# Shaping a nanobody against 3-dehydroquinate dehydratase

A leucine at the very end of the target chain marks this site on bacterial 3-dehydroquinate dehydratase, a patch of loops and helix ends. The binder is a nanobody of 115 residues. Every structure and binding outcome here is computed, and none comes from an experiment.

Target sequence: MTKILILHGAGMNMRGKSQISTFGTQTLEDYDKQITEYANQLGVEIELFHSNIEGEVVNKLYEGHEGDVDAALINPAGYSNGYPALLAAIAQVEYPVFEIHISNPASRGGTSQVSGPCKGVIAGFGLYGYYLGMSGVLEAL

Starting nanobody: QLQLVESGGGLVQAGGSMRLSCAASRNIKHFTMGWHRQAPGKQRELVAKISKSRTDYADSVKGRFTISRDNTKNTVYLQMNSLKVEDTAVYYCAAVSVKTMDLYWGQGTQVTVSS

Here is the predicted structure of the unmutated complex.
């Protein structure tokens, strides 16, 4: 069974609780429920993880490298810029990492350094971007 | 860097069997592994490949050849049964990183099938 690590970046615990005009009313719990439903439809195993501590996300990526993770999807959120340890971890793990965004941050003038070491980027499809990302992993593996 | 070393080639009679091995210099868990072959005067062709979720075979070898992998030994195998003279070639192990798509080749092992 394909195992996909789903990483929620800094500040995503506040979805549905702040910045509603940008990110809407769905909470991180709502995200996880929908992502789990998509994983079930596709027959993939997922591990969901969030931390506002960069080192914990870095450690989770390395844990996946030493374990049975086949790919990761990351919505970097607050980790988009200024986090070289995260960039290094994404580059160093031998499984592919894909960057996922709910909206298109470029349409708001946003940038993401995380895109560089990632194998690919999906943005602007809402939560369906996770379905697209997991489906793309199945084809790429 | 990934280094690949093939072994198990040699001379075999038509209808016989042979097993090739490919030893990798490090962990192959995140690689698509494969076997290619090149007969004299022909282009190198894919014989079989194995990823996490699937195996693929050239039509000419389906039902006769089986690719397998043992990630704990960093080794890939090609079991070749019902061998034909047309299977005579140099067989190369290949590895493709699922992350980067970087391609690595072994030096090859000769398989000769006599009638």
């Amino acid at each position: 069974m394909t195992k996909i690590l789903i990483l929620h970046g800094a500040g995503m615990n506040m979805r549905g609780k702040s910045q509603i005009s940008t990110f809407g009313t769905q909470t991180l719990e709502d995200y996880d429920k929908q992502i789990t439903e998509y994983a079930n439809q596709l027959g993939v195993e997922i591990e969901l993880f969030h931390s506002n501590i960069e080192g914990e996300v870095v450690n989770k990526l390395y844990e996946g490298h030493e374990g049975d993770v086949d790919a990761a999807l990351i919505n970097p959120a607050g980790y988009s810029n200024g986090y070289p340890a995260l960039l290094a971890a994404i580059a160093q793990v031998e499984y592919p990492v894909f960057e996922i965004h709910i909206s298109n941050p470029a349409s708001r003038g946003g940038t993401s350094q995380v895109s560089g070491p990632c194998k690919g980027v999906i943005a602007g499809f809402g939560l369906y971007g996770y379905y697209l990302g997991m489906s793309g992993v199945l084809e790429a593996l | 860097q990934l280094q690949l070393v093939e072994s198990g080639g040699g001379l075999v009679q038509a209808g016989g069997s042979m097993r090739l091995s490919c030893a990798a210099s490090r962990n192959i868990k995140h690689f698509t592994m494969g076997w290619h072959r090149q007969a004299p005067g022909k282009q190198r062709e894919l014989v079989a490949k194995i990823s996490k979720s699937r195996t693929d075979y050239a039509d000419s070898v389906k039902g006769r050849f089986t690719i397998s992998r043992d990630n704990t030994k960093n080794t890939v195998y090609l079991q070749m049964n019902s061998l034909k003279v047309e299977d005579t070639a140099v067989y190369y192990c290949a590895a493709v990183s699922v992350k980067t798509m970087d391609l690595y080749w072994g030096q090859g092992t000769q398989v000769t099938v006599s009638s």

Numbering is sequential along each chain, with no antibody scheme. All three binding loops, CDR1 to CDR3, start in contact with the target. Each candidate is built from the running best and compared with it, and its substitutions carry forward only if it takes that place.

## M101D

What happens when aspartate replaces the binder's M101, a CDR3 residue that only grazes target K119? Predicted binding improves, and this candidate becomes the running best. D101 forms a salt bridge with K119, the likely source of the gain, although hydrogen bonds elsewhere also shift.

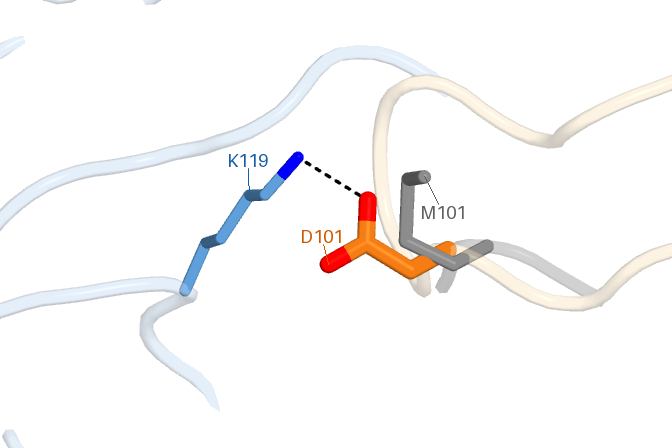
M101D beside target K119, with the old side chain gray, the new one orange and the target blue. In every panel, a dashed line is a polar contact in that particular model; the description keeps to bonds found in a majority of the models.

## K99Y

Binder K99, in CDR3, hydrogen-bonds to the backbone of target I90, V93 and Y95 and lies against A91 and V93 through P96. Can tyrosine stand in? Predicted binding falls sharply, and no reliable pose emerges. A rigid ring probably cannot mimic lysine's slender reach toward backbone oxygens.

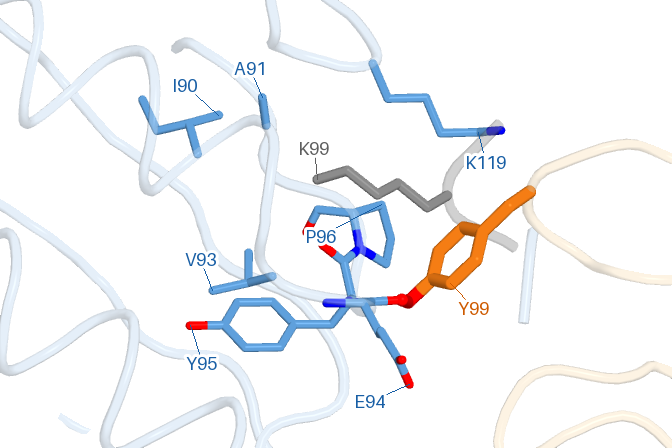
K99Y with target I90, A91 and V93 through P96.

## V98A and K99D

Binder V98 rests on target P96 and L141, while K99 bonds to the target backbone. How do alanine and aspartate fare in their places? Predicted binding is greatly reduced, with no dependable pose. Aspartate may repel backbone oxygens and alanine offers less surface, but their effects cannot be separated.

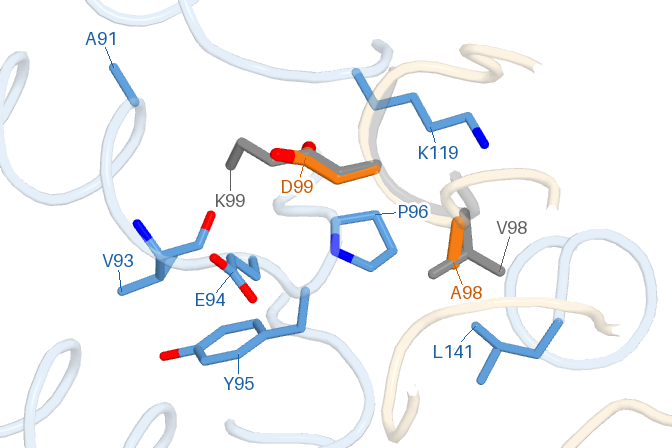
V98A and K99D with target V93 through P96 and L141.

## K99N

Could asparagine, another hydrogen-bond donor, take over binder K99's bonds to target I90, V93 and Y95? The substitution reduces predicted binding. N99 bonds only to V93 and lies against Y95 and P96, suggesting that length and positive charge both help here.

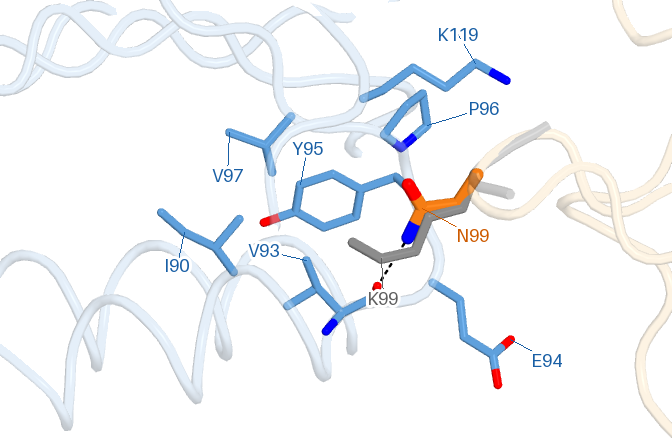
K99N near target I90, V93, Y95 and P96.

## D101I

What if isoleucine replaces binder D101, the salt-bridge partner of target K119? Predicted binding drops. I101 merely brushes the lysine, as methionine does, which supports charge pairing as aspartate's advantage.

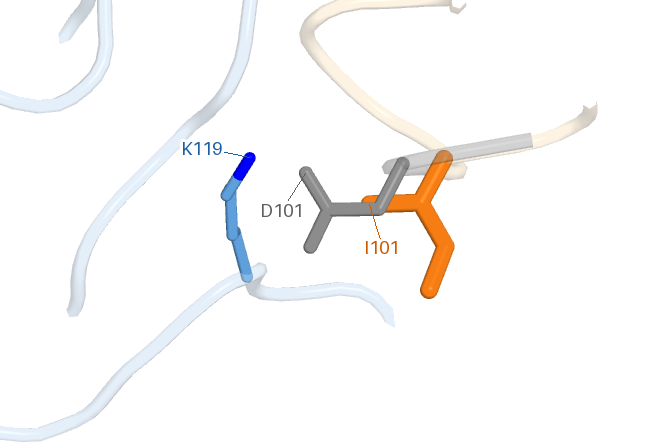
D101I beside target K119.

## R26G and D101S

Binder R26, in CDR1, forms a salt bridge with target E94, as D101 does with target K119. What follows when they become glycine and serine? Predicted binding is reduced. G26 has no lasting contact and S101 hardly reaches K119, so either missing bridge could contribute.

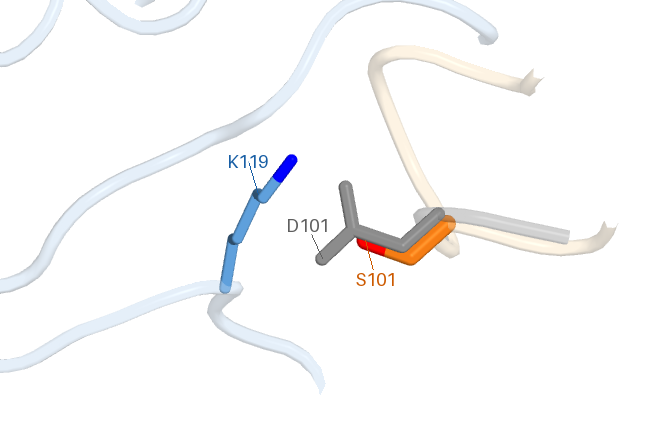
D101S beside target K119.

## K99G and D101E

How does the binder fare with glycine for the backbone-binding K99 and glutamate for D101, which pairs with target K119? Predicted binding declines steeply. E101 keeps the salt bridge, while G99 makes only a backbone hydrogen bond with target E94. The missing lysine side chain is the likelier cause.

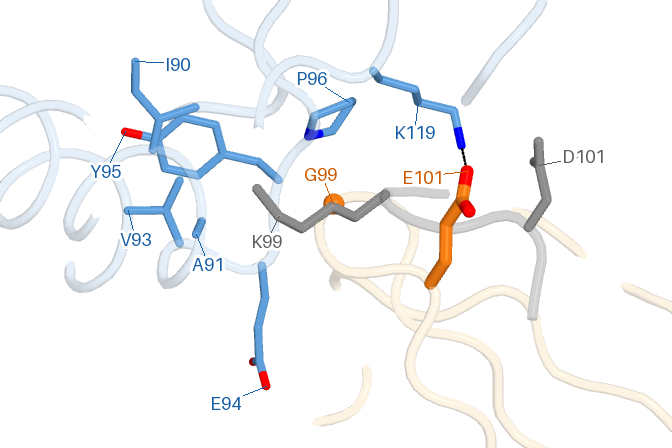
K99G and D101E with target V93 through P96 and K119.

## K52N and V98R

In CDR2, binder K52 forms a salt bridge with target D70, while V98 sits against target P96 and L141. What do asparagine and arginine bring? Together they reduce predicted binding. N52 holds D70 by a hydrogen bond without the charge pair, and R98 keeps L141 but leaves P96. Either loss may matter.

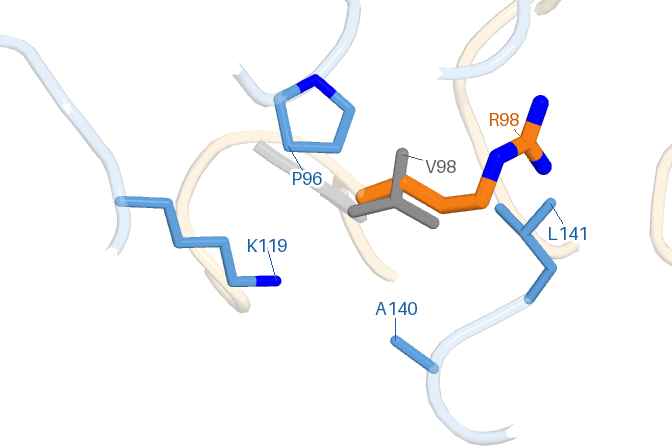
V98R among target P96, K119, A140 and L141.

## R54S and K99R

Binder R54 only skims target E139, whereas K99 bonds to target I90, V93 and Y95. Can serine and arginine take their places? Predicted binding goes down. S54 has no steady contact, and R99 bonds to the backbone of target A91 and V93. Arginine's broader tip may fit less well, though R54S could share the blame.

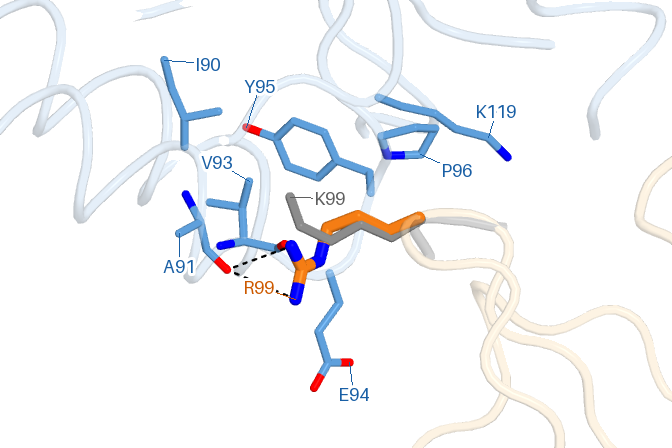
K99R with target I90, A91 and V93 through P96.

## K29R and S51G

Binder K29, in CDR1, hydrogen-bonds to the backbone of target G67, and S51, in CDR2, to that of target L141. What comes of arginine and glycine here? Predicted binding is improved, and both substitutions join M101D in the running best.

R29 bonds to the backbone of target G67, D68 and V69, leans on D68 and forms a salt bridge with D70. G51 scarcely meets L141, but binder K52 now lies against it. Arginine's fan of donors plausibly suits this acidic loop, although neither substitution is tested alone.

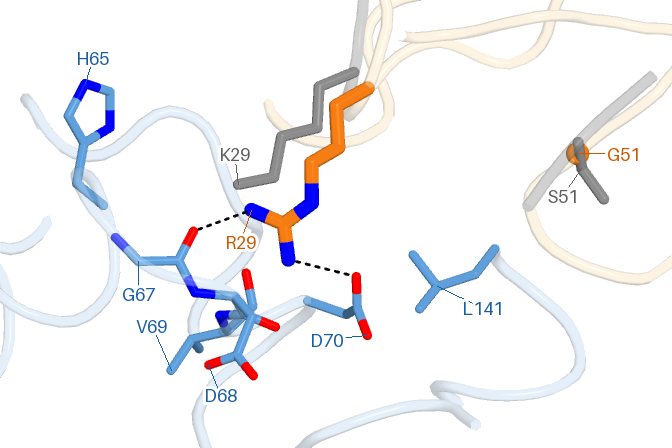
K29R and S51G with target G67 through D70 and L141.

## K99Y and D101Y

Can tyrosines replace both binder K99, bonded to the target backbone, and D101, paired with target K119? Predicted binding is much reduced, and no trustworthy pose is found. This agrees with the earlier K99Y candidate, and the partner charge for K119 is now gone too.

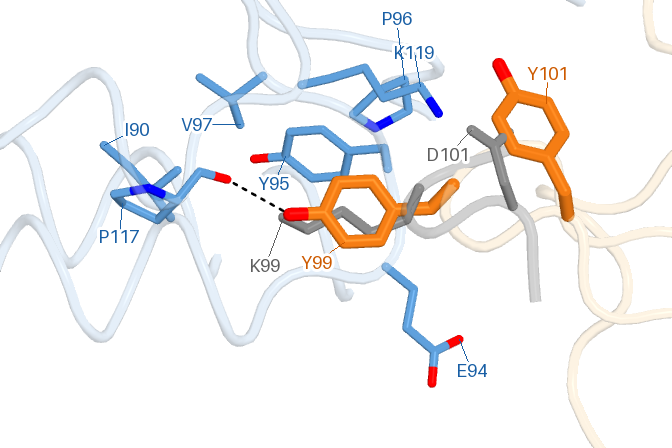
K99Y and D101Y near target E94, Y95, P96 and K119.

## R29K and V98G

Binder R29 engages the target loop from G67 to D70, and V98 touches target P96 and L141. What if they become lysine and glycine? The reduction in predicted binding is large. K29 retains only the bond to G67, and G98 keeps a backbone bond to target K119 without valine's packing. Both losses probably count.

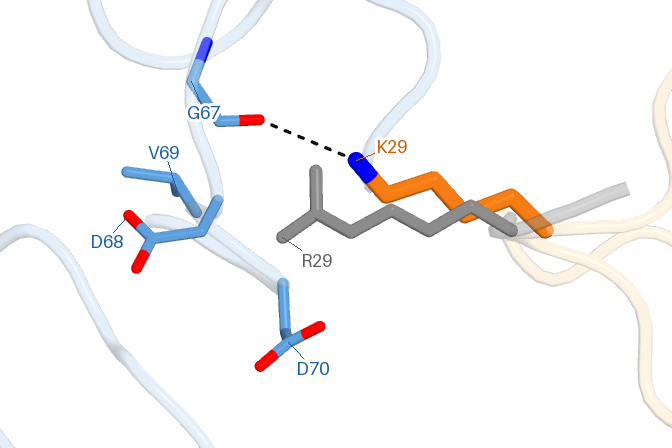
R29K beside target G67, D68, V69 and D70.

## S53V and S97L

Neither binder S53, in CDR2, nor S97, in CDR3, touches the target consistently. Do valine and leucine change anything? They improve predicted binding, and both enter the running best.

V53 nestles against target L138 and L141, and the backbones of binder V53 and R54 hydrogen-bond to that of L141. L97 only grazes target E94, so covering the exposed leucines seems the likelier benefit. Meanwhile, binder V98 shifts from target L141 to A140, and K99 trades its bond to target Y95 for one to A91.

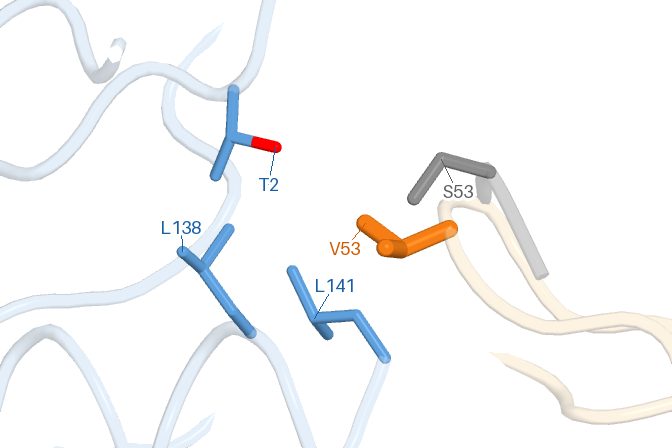
S53V with target T2, L138 and L141.

## H30K and V98Y

Binder H30, in CDR1, lies on target E94 and Y95, and V98 on target A140. How do lysine and tyrosine compare? Predicted binding falls a long way. Y98 spreads over target P96, K119, A140 and L141, but K30 leaves its partners to bond to the backbone of target V69, and binder R29 loses G67 and D68. Disruption of CDR1 may outweigh the added packing.

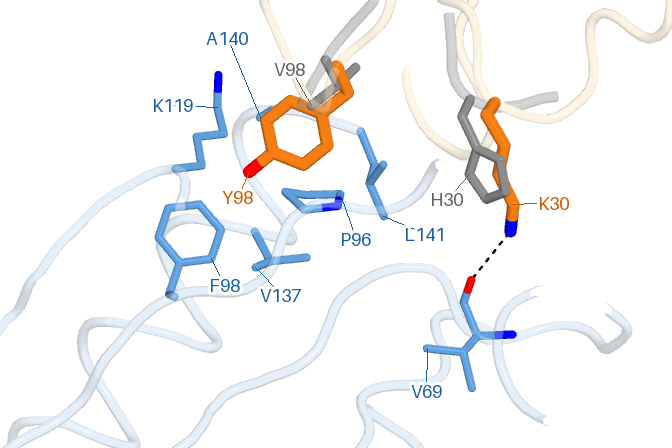
H30K and V98Y with target V69, P96, K119, A140 and L141.

## V53G and V98R

Binder V53 covers target L138 and L141, while V98 meets target A140. What do glycine and arginine do in their stead? This pair reduces predicted binding. R98 reaches L141, but G53 makes no stable contact and binder R54 loses its backbone bond to L141. A looser hold on the target's tail is a plausible reason.

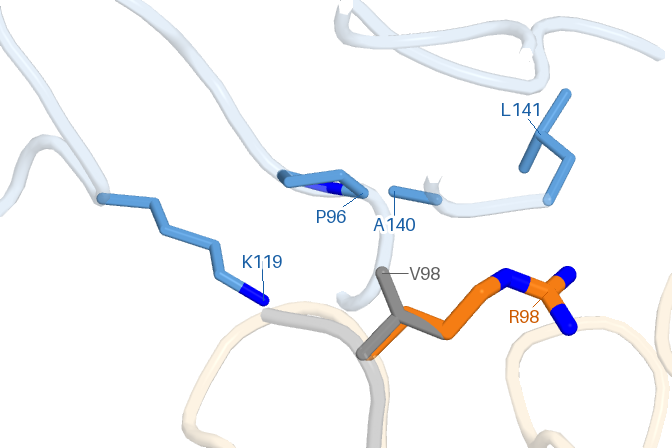
V98R with target P96, K119, A140 and L141.

## R26Y and K99L

Binder R26 pairs with target E94, and K99 bonds to the backbone of target I90, A91 and V93. Can tyrosine and leucine serve? Predicted binding is heavily reduced. Y26 still touches and hydrogen-bonds to E94, but L99 contacts only target P96. Leucine's lack of a side-chain donor probably matters most.

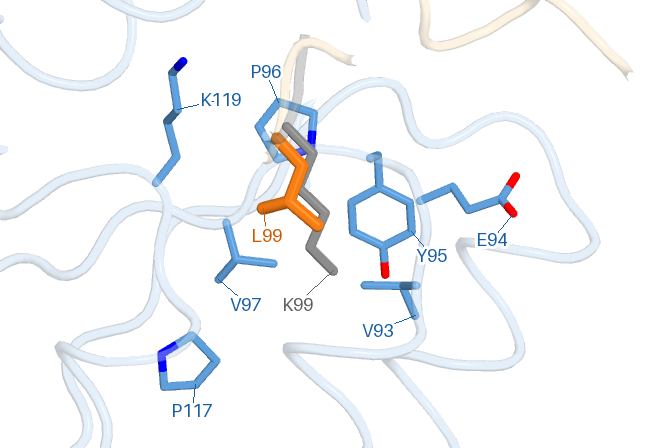
K99L near target V93 through P96.

## The final design

The overall best is the candidate that adds S53V and S97L to M101D, K29R and S51G. Its predicted binding is greatly improved over the start, and its interface is modelled with confidence.

Final nanobody: QLQLVESGGGLVQAGGSMRLSCAASRNIRHFTMGWHRQAPGKQRELVAKIGKVRTDYADSVKGRFTISRDNTKNTVYLQMNSLKVEDTAVYYCAAVLVKTDDLYWGQGTQVTVSS

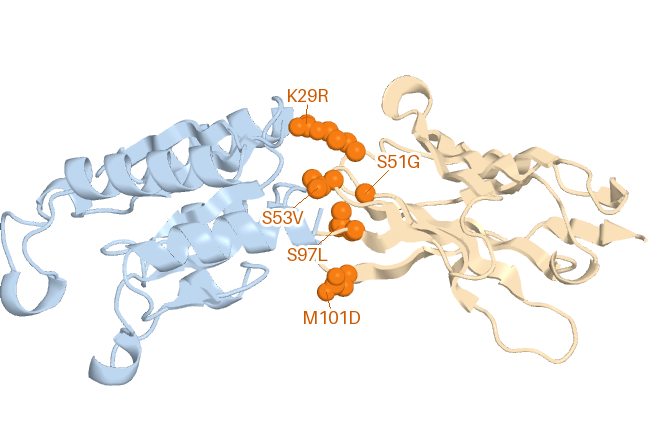
The final complex, with the target pale blue, the binder pale orange and side chains that differ from the start as orange spheres.

## What this target wants from a binder

The predictions most clearly favor lysine at binder position 99, where a long, positive side chain reaches the backbone of target I90, A91 and V93 at a helix end. Every candidate that replaces it fares worse. At position 101 they favor an acid facing target K119, with single substitutions supporting aspartate.

Evidence elsewhere comes from paired substitutions and is less certain. It favors positive binder residues opposite the target's acids: R26 at E94, K52 at D70, and R29 along the loop from G67 to D70. It also favors binder H30 against target E94 and Y95, and compact hydrophobic side chains at 53 and 98 near the target's tail.

The predictions argue against removing these charge pairs, trimming either valine to glycine, or putting a bulky residue at 98, where extra contact need not mean better predicted binding.